The target is a resolvase/invertase-type recombinase catalytic domain-containing protein from Nocardia mangyaensis.

Target sequence: MKPTAIGYLRSDISGTAQNWDEIRIRSLAKRYGYDLAKTIVCTPRTSDPITRLITTAHRTAAETVFTPHLAHLGTELPNALIRTCDVITVNDENTYARTYFVFASPTVIT

Starting nanobody binder, numbered sequentially along the chain: DVQLQESGGGLVQAGGSLRLSCAASGSILSLHKIGWWRQAPGKEREFVARINSEGRINLADSVKGRFTISIDSAENTLALQMNRLKPEDTAVYYCFAVLGTNYWGQGTQVTVSS

Backbone model:
Amino acid sequence: MKPTAIGYLRSDISGTAQNWDEIRIRSLAKRYGYDLAKTIVCTPRTSDPITRLITTAHRTAAETVFTPHLAHLGTELPNALIRTCDVITVNDENTYARTYFVFASPTVIT
Amino acid sequence: DVQLQESGGGLVQAGGSLRLSCAASGSILSLHKIGWWRQAPGKEREFVARINSEGRINLADSVKGRFTISIDSAENTLALQMNRLKPEDTAVYYCFAVLGTNYWGQGTQVTVSS
């Protein structure tokens, strides 16, 4: 079963490129082997958008959030978000791996 | 800095097998999202297989049932066992991992002839 991802963007940051940003999120999620459940679009008037994003990630069992670039998430990558899931920035194809309180246990699978 | 080096590529007949290996300069168990991507000529790089931070394995639909990904912690290597190879598997295969920043290997060529 493909892992689930969600997209996230701020419409005020994407501006006129919003449709293009949404297309690029879908395209990259497909190339990276994710099932994109939805893209969340927030505005400057959205109350607590990072909490909404985390809640949606839990509801969809998403492992990964795709966003055009980090500015959509605020001045820095939110700790609450990166403790919940990976973040992939579409514009530079950069992966920010989910952080754990301790490093993940080793896995041996044949 | 993490250095990743692939080996095990080569020329093989369709239906054959190859085993790729990726050596890491630091402990492979400290790396996140370790896996394999491939790039065929004229195409964008695409996902093949990975092990996420929770130890879950993901395989691209095109390779499910044919490819197996594993870690050998004693040898400090990531392996990709490729069985029942097809001409469309022809590509440069890259090892990838995250530790603070993203790291890519140099790639190893896999060529599958009919």

All structures and outcomes here come from computed models of the binding interface, not from measurements.

## Mutant 1: H32->W

H32->W, in the binder's CDR1, greatly reduces predicted binding. The histidine rests against target A97, whereas the tryptophan mutant cannot be placed reliably on the target. The larger ring may not fit, or histidine's polar nitrogens may matter. The starting design remains the template.

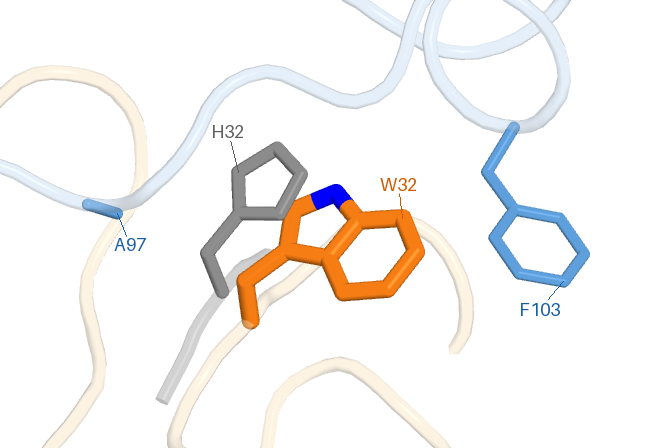
H32->W near target A97 and F103, with the old side chain gray, the new one orange and target residues blue. In every panel, a dashed line is a polar contact in that particular model; only those that persist from model to model count as bonds in the text.

## Mutant 2: E54->R

With E54->R in CDR2, predicted affinity decreases. In this template the glutamate forms a salt bridge with target R98 and a hydrogen bond to target Y100. The mutant's binding mode is uncertain, but replacing an attraction to R98 with a like charge is a plausible cause.

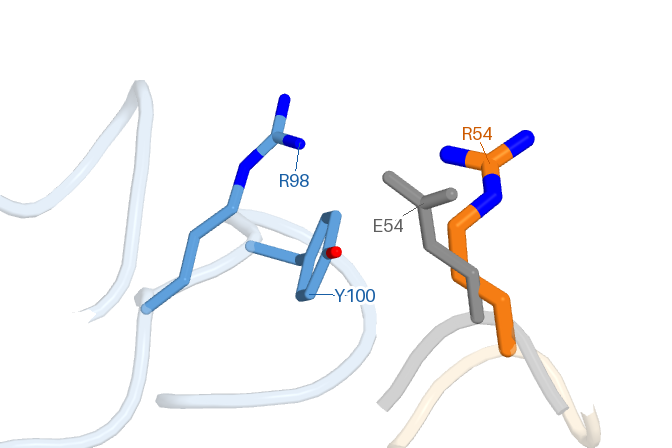
E54->R beside target R98 and Y100.

## Mutant 3: R50->H

Predicted binding is sharply reduced by R50->H in CDR2. The arginine hydrogen-bonds to the backbone of target Y32 and to target Y34, and also lies against Y34. Histidine gives no dependable model of the complex, probably because it lacks the reach for these interactions.

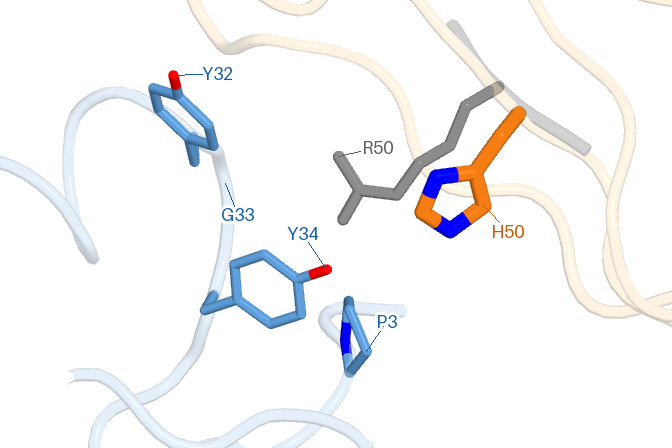
R50->H with target P3, Y32, G33 and Y34.

## Mutant 4: V98->I

V98->I, in CDR3, decreases predicted affinity. Valine nestles against target T95 and A97, while isoleucine touches only T95. The binder settles differently, and contacts rearrange around its H32, K33, R50 and E54. The site may be too snug for even one extra carbon.

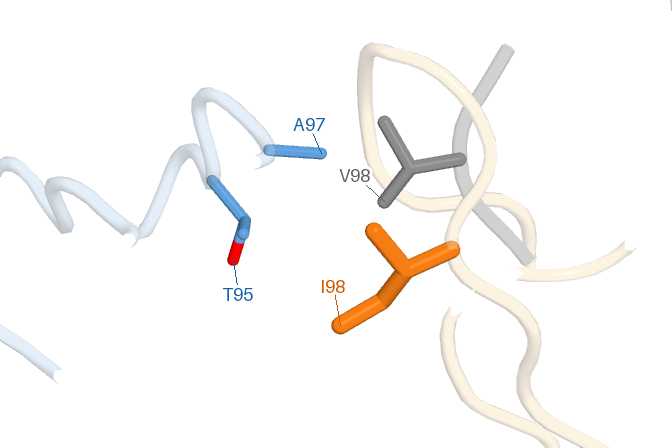
V98->I next to target T95 and A97.

## Mutant 5: I57->F

I57->F in CDR2 leaves predicted binding essentially unchanged, so the template stays. Neither side chain touches the target consistently. Elsewhere, binder H32 gains a hydrogen bond to target D86 and binder K33 a salt bridge with target E63, while binder R50 and E54 lose hydrogen bonds to target Y34 and Y100. Contacts can evidently be exchanged with no net benefit.

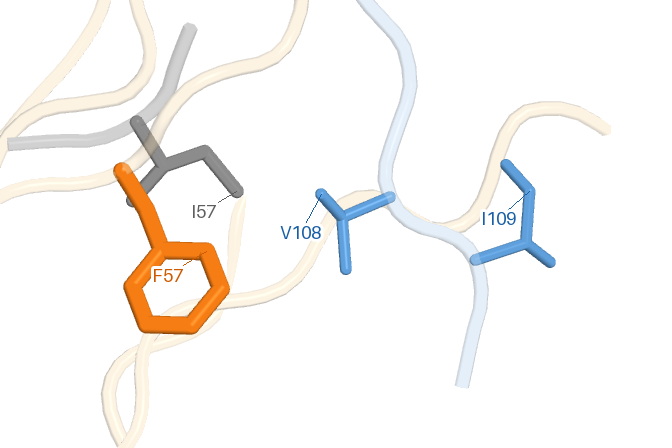
I57->F with target V108 and I109.

## Mutant 6: G55->I

Predicted affinity decreases with G55->I in CDR2. Neither residue has a lasting target contact, and binder N102 merely trades a hydrogen bond to target N94 for one to the backbone of target E93. These contacts do not explain the loss, though the loop may need glycine's backbone freedom.

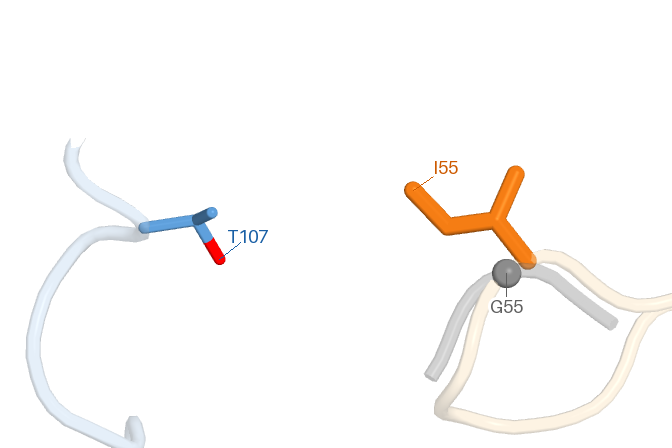
G55->I with target T107.

## Mutant 7: G100->R

G100->R in CDR3 improves predicted binding and becomes the template. Glycine makes no persistent contact, but the arginine's backbone hydrogen-bonds to the backbone of target A97. Since glycine has the same backbone groups, the side chain may help by steadying the loop in a shape that allows pairing.

The binder also moves, and its H32 now leans on and hydrogen-bonds to target D86. Much of the accompanying rearrangement appeared without benefit in mutant 5, making the backbone bond the likelier explanation.

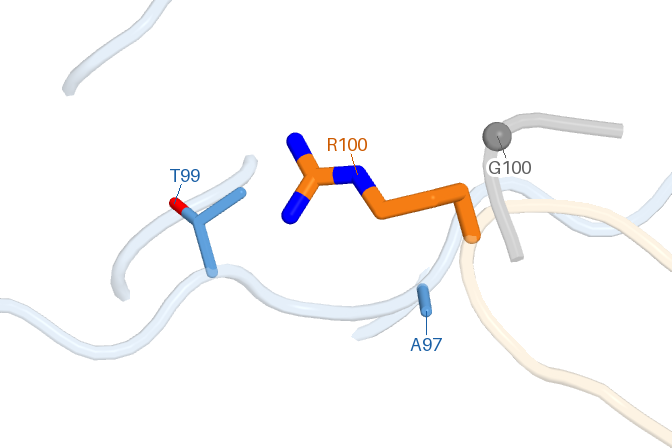
G100->R near target A97 and T99.

## Mutant 8: N102->S

Predicted affinity increases with N102->S in CDR3, and the substitution is carried forward. Asparagine touches target T95 and hydrogen-bonds to its backbone. Serine keeps these interactions, adds hydrogen bonds to target N94 and pairs its own backbone with that of T95. A shorter polar side chain probably lets the loop lie closer to this target strand.

Binder R45 also gains a salt bridge with target E93, while binder W37 and N58 lose their packing against target R31 and P3.

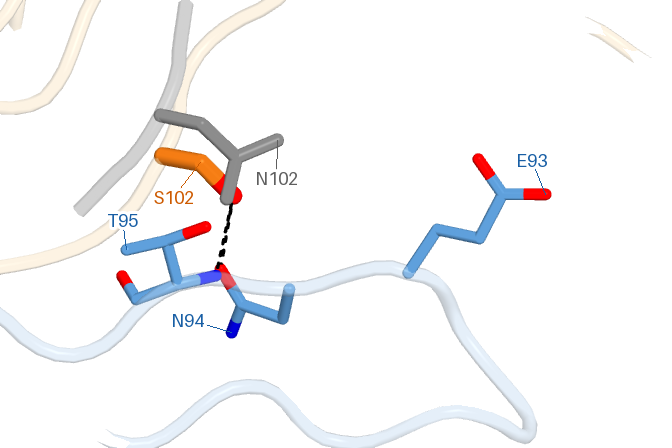
N102->S alongside target E93, N94 and T95.

## Mutant 9: R100->H

After R100->H in CDR3, predicted binding is about the same. Histidine preserves the backbone hydrogen bond with target A97, supporting the idea that loop shape matters more here than arginine's charge. The template keeps R100.

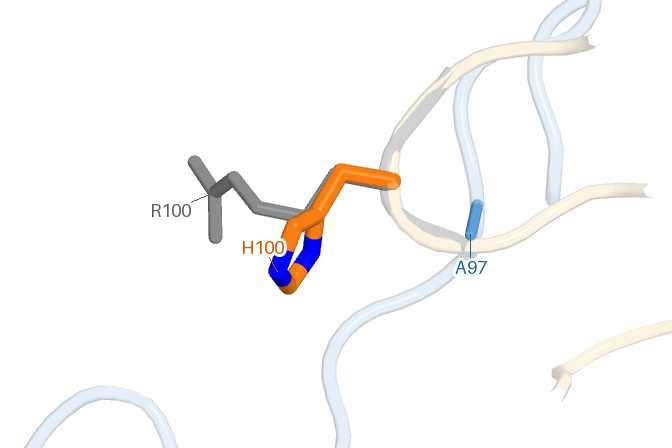
R100->H beside target A97.

## Mutant 10: V98->Y

V98->Y in CDR3 brings a large decrease in predicted affinity. Valine fits against target T95 and A97, but with tyrosine the complex has no trustworthy arrangement. Together with the isoleucine result, this suggests a tight limit on side-chain size.

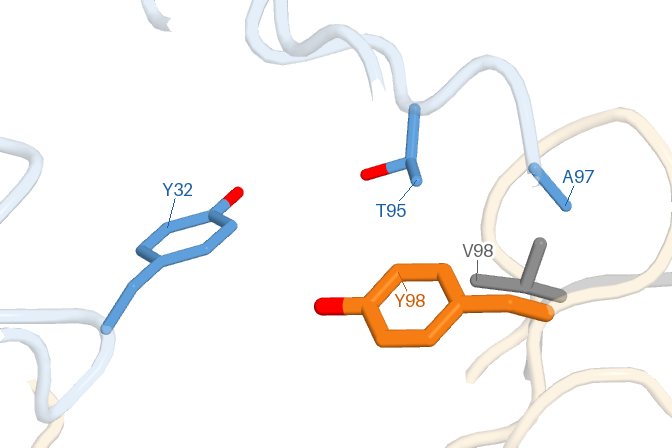
V98->Y with target Y32, T95 and A97.

## Mutant 11: E54->R

On the current template, E54->R in CDR2 leaves predicted binding effectively unchanged and is not adopted. The glutamate no longer engages target R98 or Y100, and arginine finds no regular partner either. That probably explains the contrast with mutant 2: reversing a charge is costly when it breaks an interaction that the template uses.

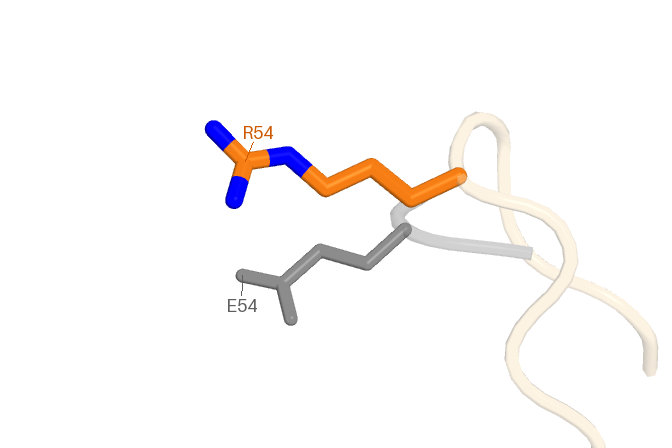
E54->R, with no target residue close enough to be drawn.

## Mutant 12: K33->V + N58->L + F96->V

The combination K33->V + N58->L + F96->V improves predicted binding and becomes the template. In CDR1, valine gives up lysine's hydrogen bond to target Y34 and salt bridge with target D86. In CDR2, asparagine only grazes target M1 and P3, whereas leucine sits against P3, a good nonpolar match for a proline ring. In CDR3, valine drops phenylalanine's faint contact with target T95, and binder S102 also stops packing there.

No substitution is tested alone, so none can take the credit. The combination does show that the lysine's salt bridge is dispensable in this setting.

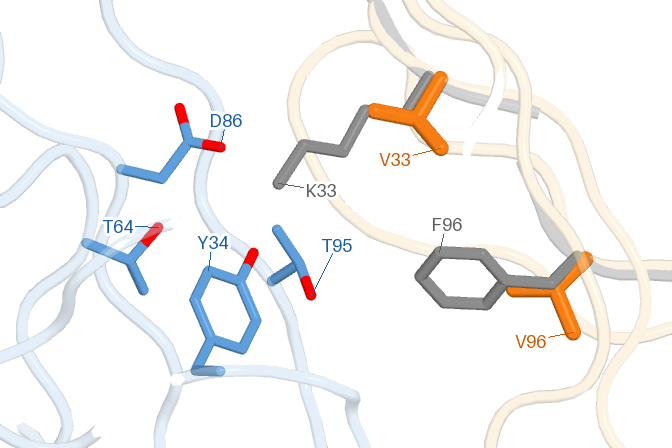
K33->V and F96->V with target Y34, T64, D86 and T95.

## Mutant 13: H32->G

Predicted affinity decreases steeply with H32->G in CDR1. In the template, histidine hydrogen-bonds to target D86 and fits against both D86 and A97. Glycine has no side chain to do either job, and the mutant cannot be positioned with confidence.

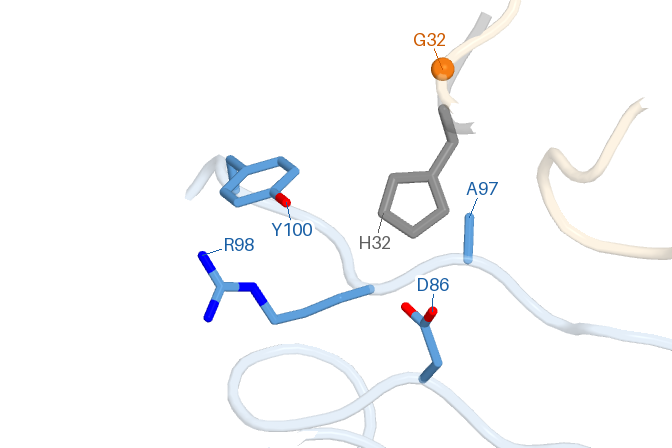
H32->G laid onto the template's pose, with target D86, A97, R98 and Y100.

## Mutant 14: H32->S

H32->S in CDR1 strongly reduces predicted binding. Histidine's contacts with target D86 and A97 give way to an uncertain binding mode. Serine can donate a hydrogen bond, but is probably too short to span this space. With tryptophan and glycine also disfavored, the site seems to need a medium-sized polar ring.

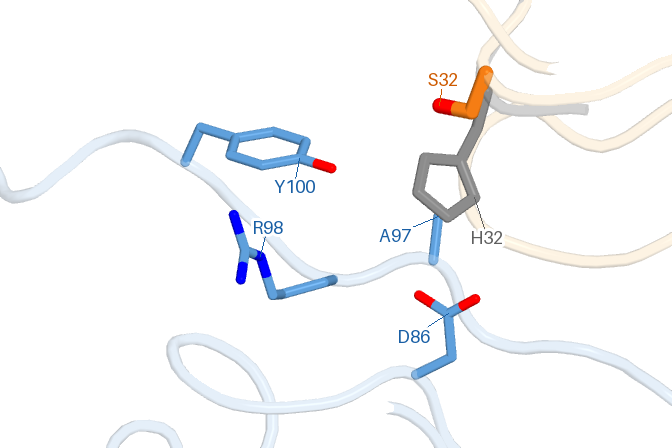
H32->S laid onto the template's pose, with target D86, A97, R98 and Y100.

## Mutant 15: T101->N

With T101->N in CDR3, predicted binding is greatly reduced. Threonine lies against target Y96, while asparagine only brushes target N94 and T95, and the binder changes position. Threonine's branched shape and methyl group may suit the tyrosine and support the neighboring backbone pairing.

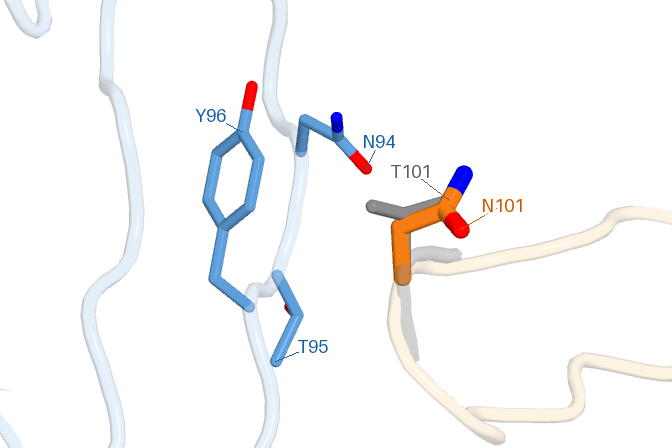
T101->N near target N94, T95 and Y96.

## Mutant 16: R56->P

R56->P in CDR2 decreases predicted affinity substantially. Arginine forms a salt bridge with target E63, and proline has no stable contact. As the binder repositions, its R50 takes over E63 but loses its hydrogen bond to the backbone of target Y32 and its packing against target Y34. Both the missing charge and proline's rigid backbone could contribute.

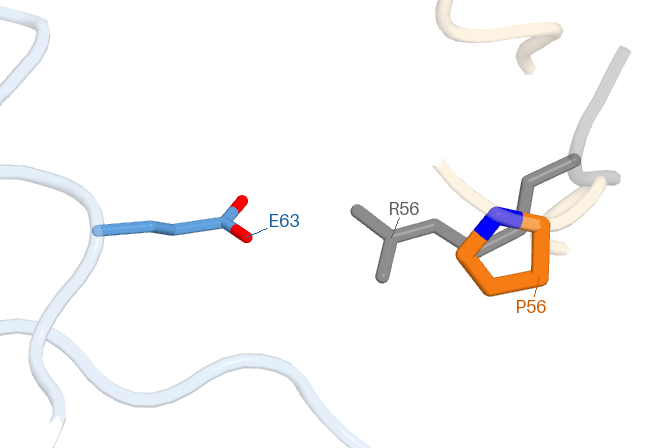
R56->P beside target E63.

## The final design

The best design is mutant 12, carrying K33->V + N58->L + F96->V + G100->R + N102->S. Its predicted binding is greatly improved over the start, and its interface is modelled with confidence.

Final sequence: DVQLQESGGGLVQAGGSLRLSCAASGSILSLHVIGWWRQAPGKEREFVARINSEGRILLADSVKGRFTISIDSAENTLALQMNRLKPEDTAVYYCVAVLRTSYWGQGTQVTVSS

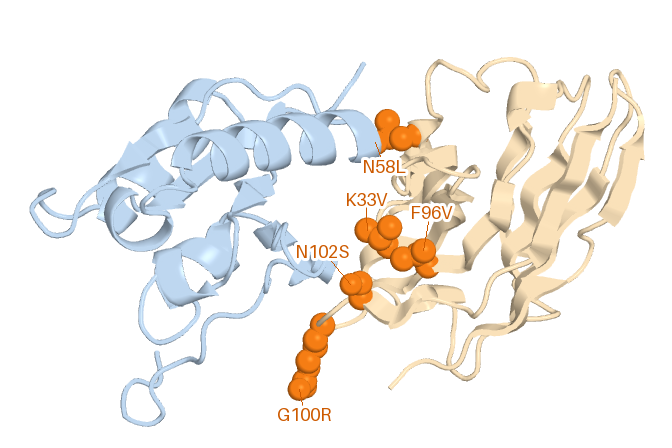
The final complex, with the target pale blue, the binder pale orange and side chains that differ from the start as orange spheres.

## What this target wants from a binder

The predictions favor close pairing of CDR3 with target residues N94 to A97. On the binder, this means a compact valine at 98, arginine or histidine rather than glycine at 100, threonine at 101 and a small polar serine at 102. They also favor histidine at binder position 32 against target D86 and A97, arginine at 50 reaching target Y32 and Y34, and arginine at 56 opposite target E63. Leucine at 58 suits target P3, though its individual contribution is unknown.

The framework supplies further contacts, untested by substitution. Binder W37, E44, R45 and F47 meet target R31 to G33, and binder R45 and D61 form salt bridges with target E93 and K2.

The models argue against larger side chains at binder position 98, much larger or smaller ones at 32, histidine at 50, isoleucine at 55, proline at 56 and asparagine at 101. Reversing the charge at 54 is also disfavored whenever that glutamate pairs with target R98.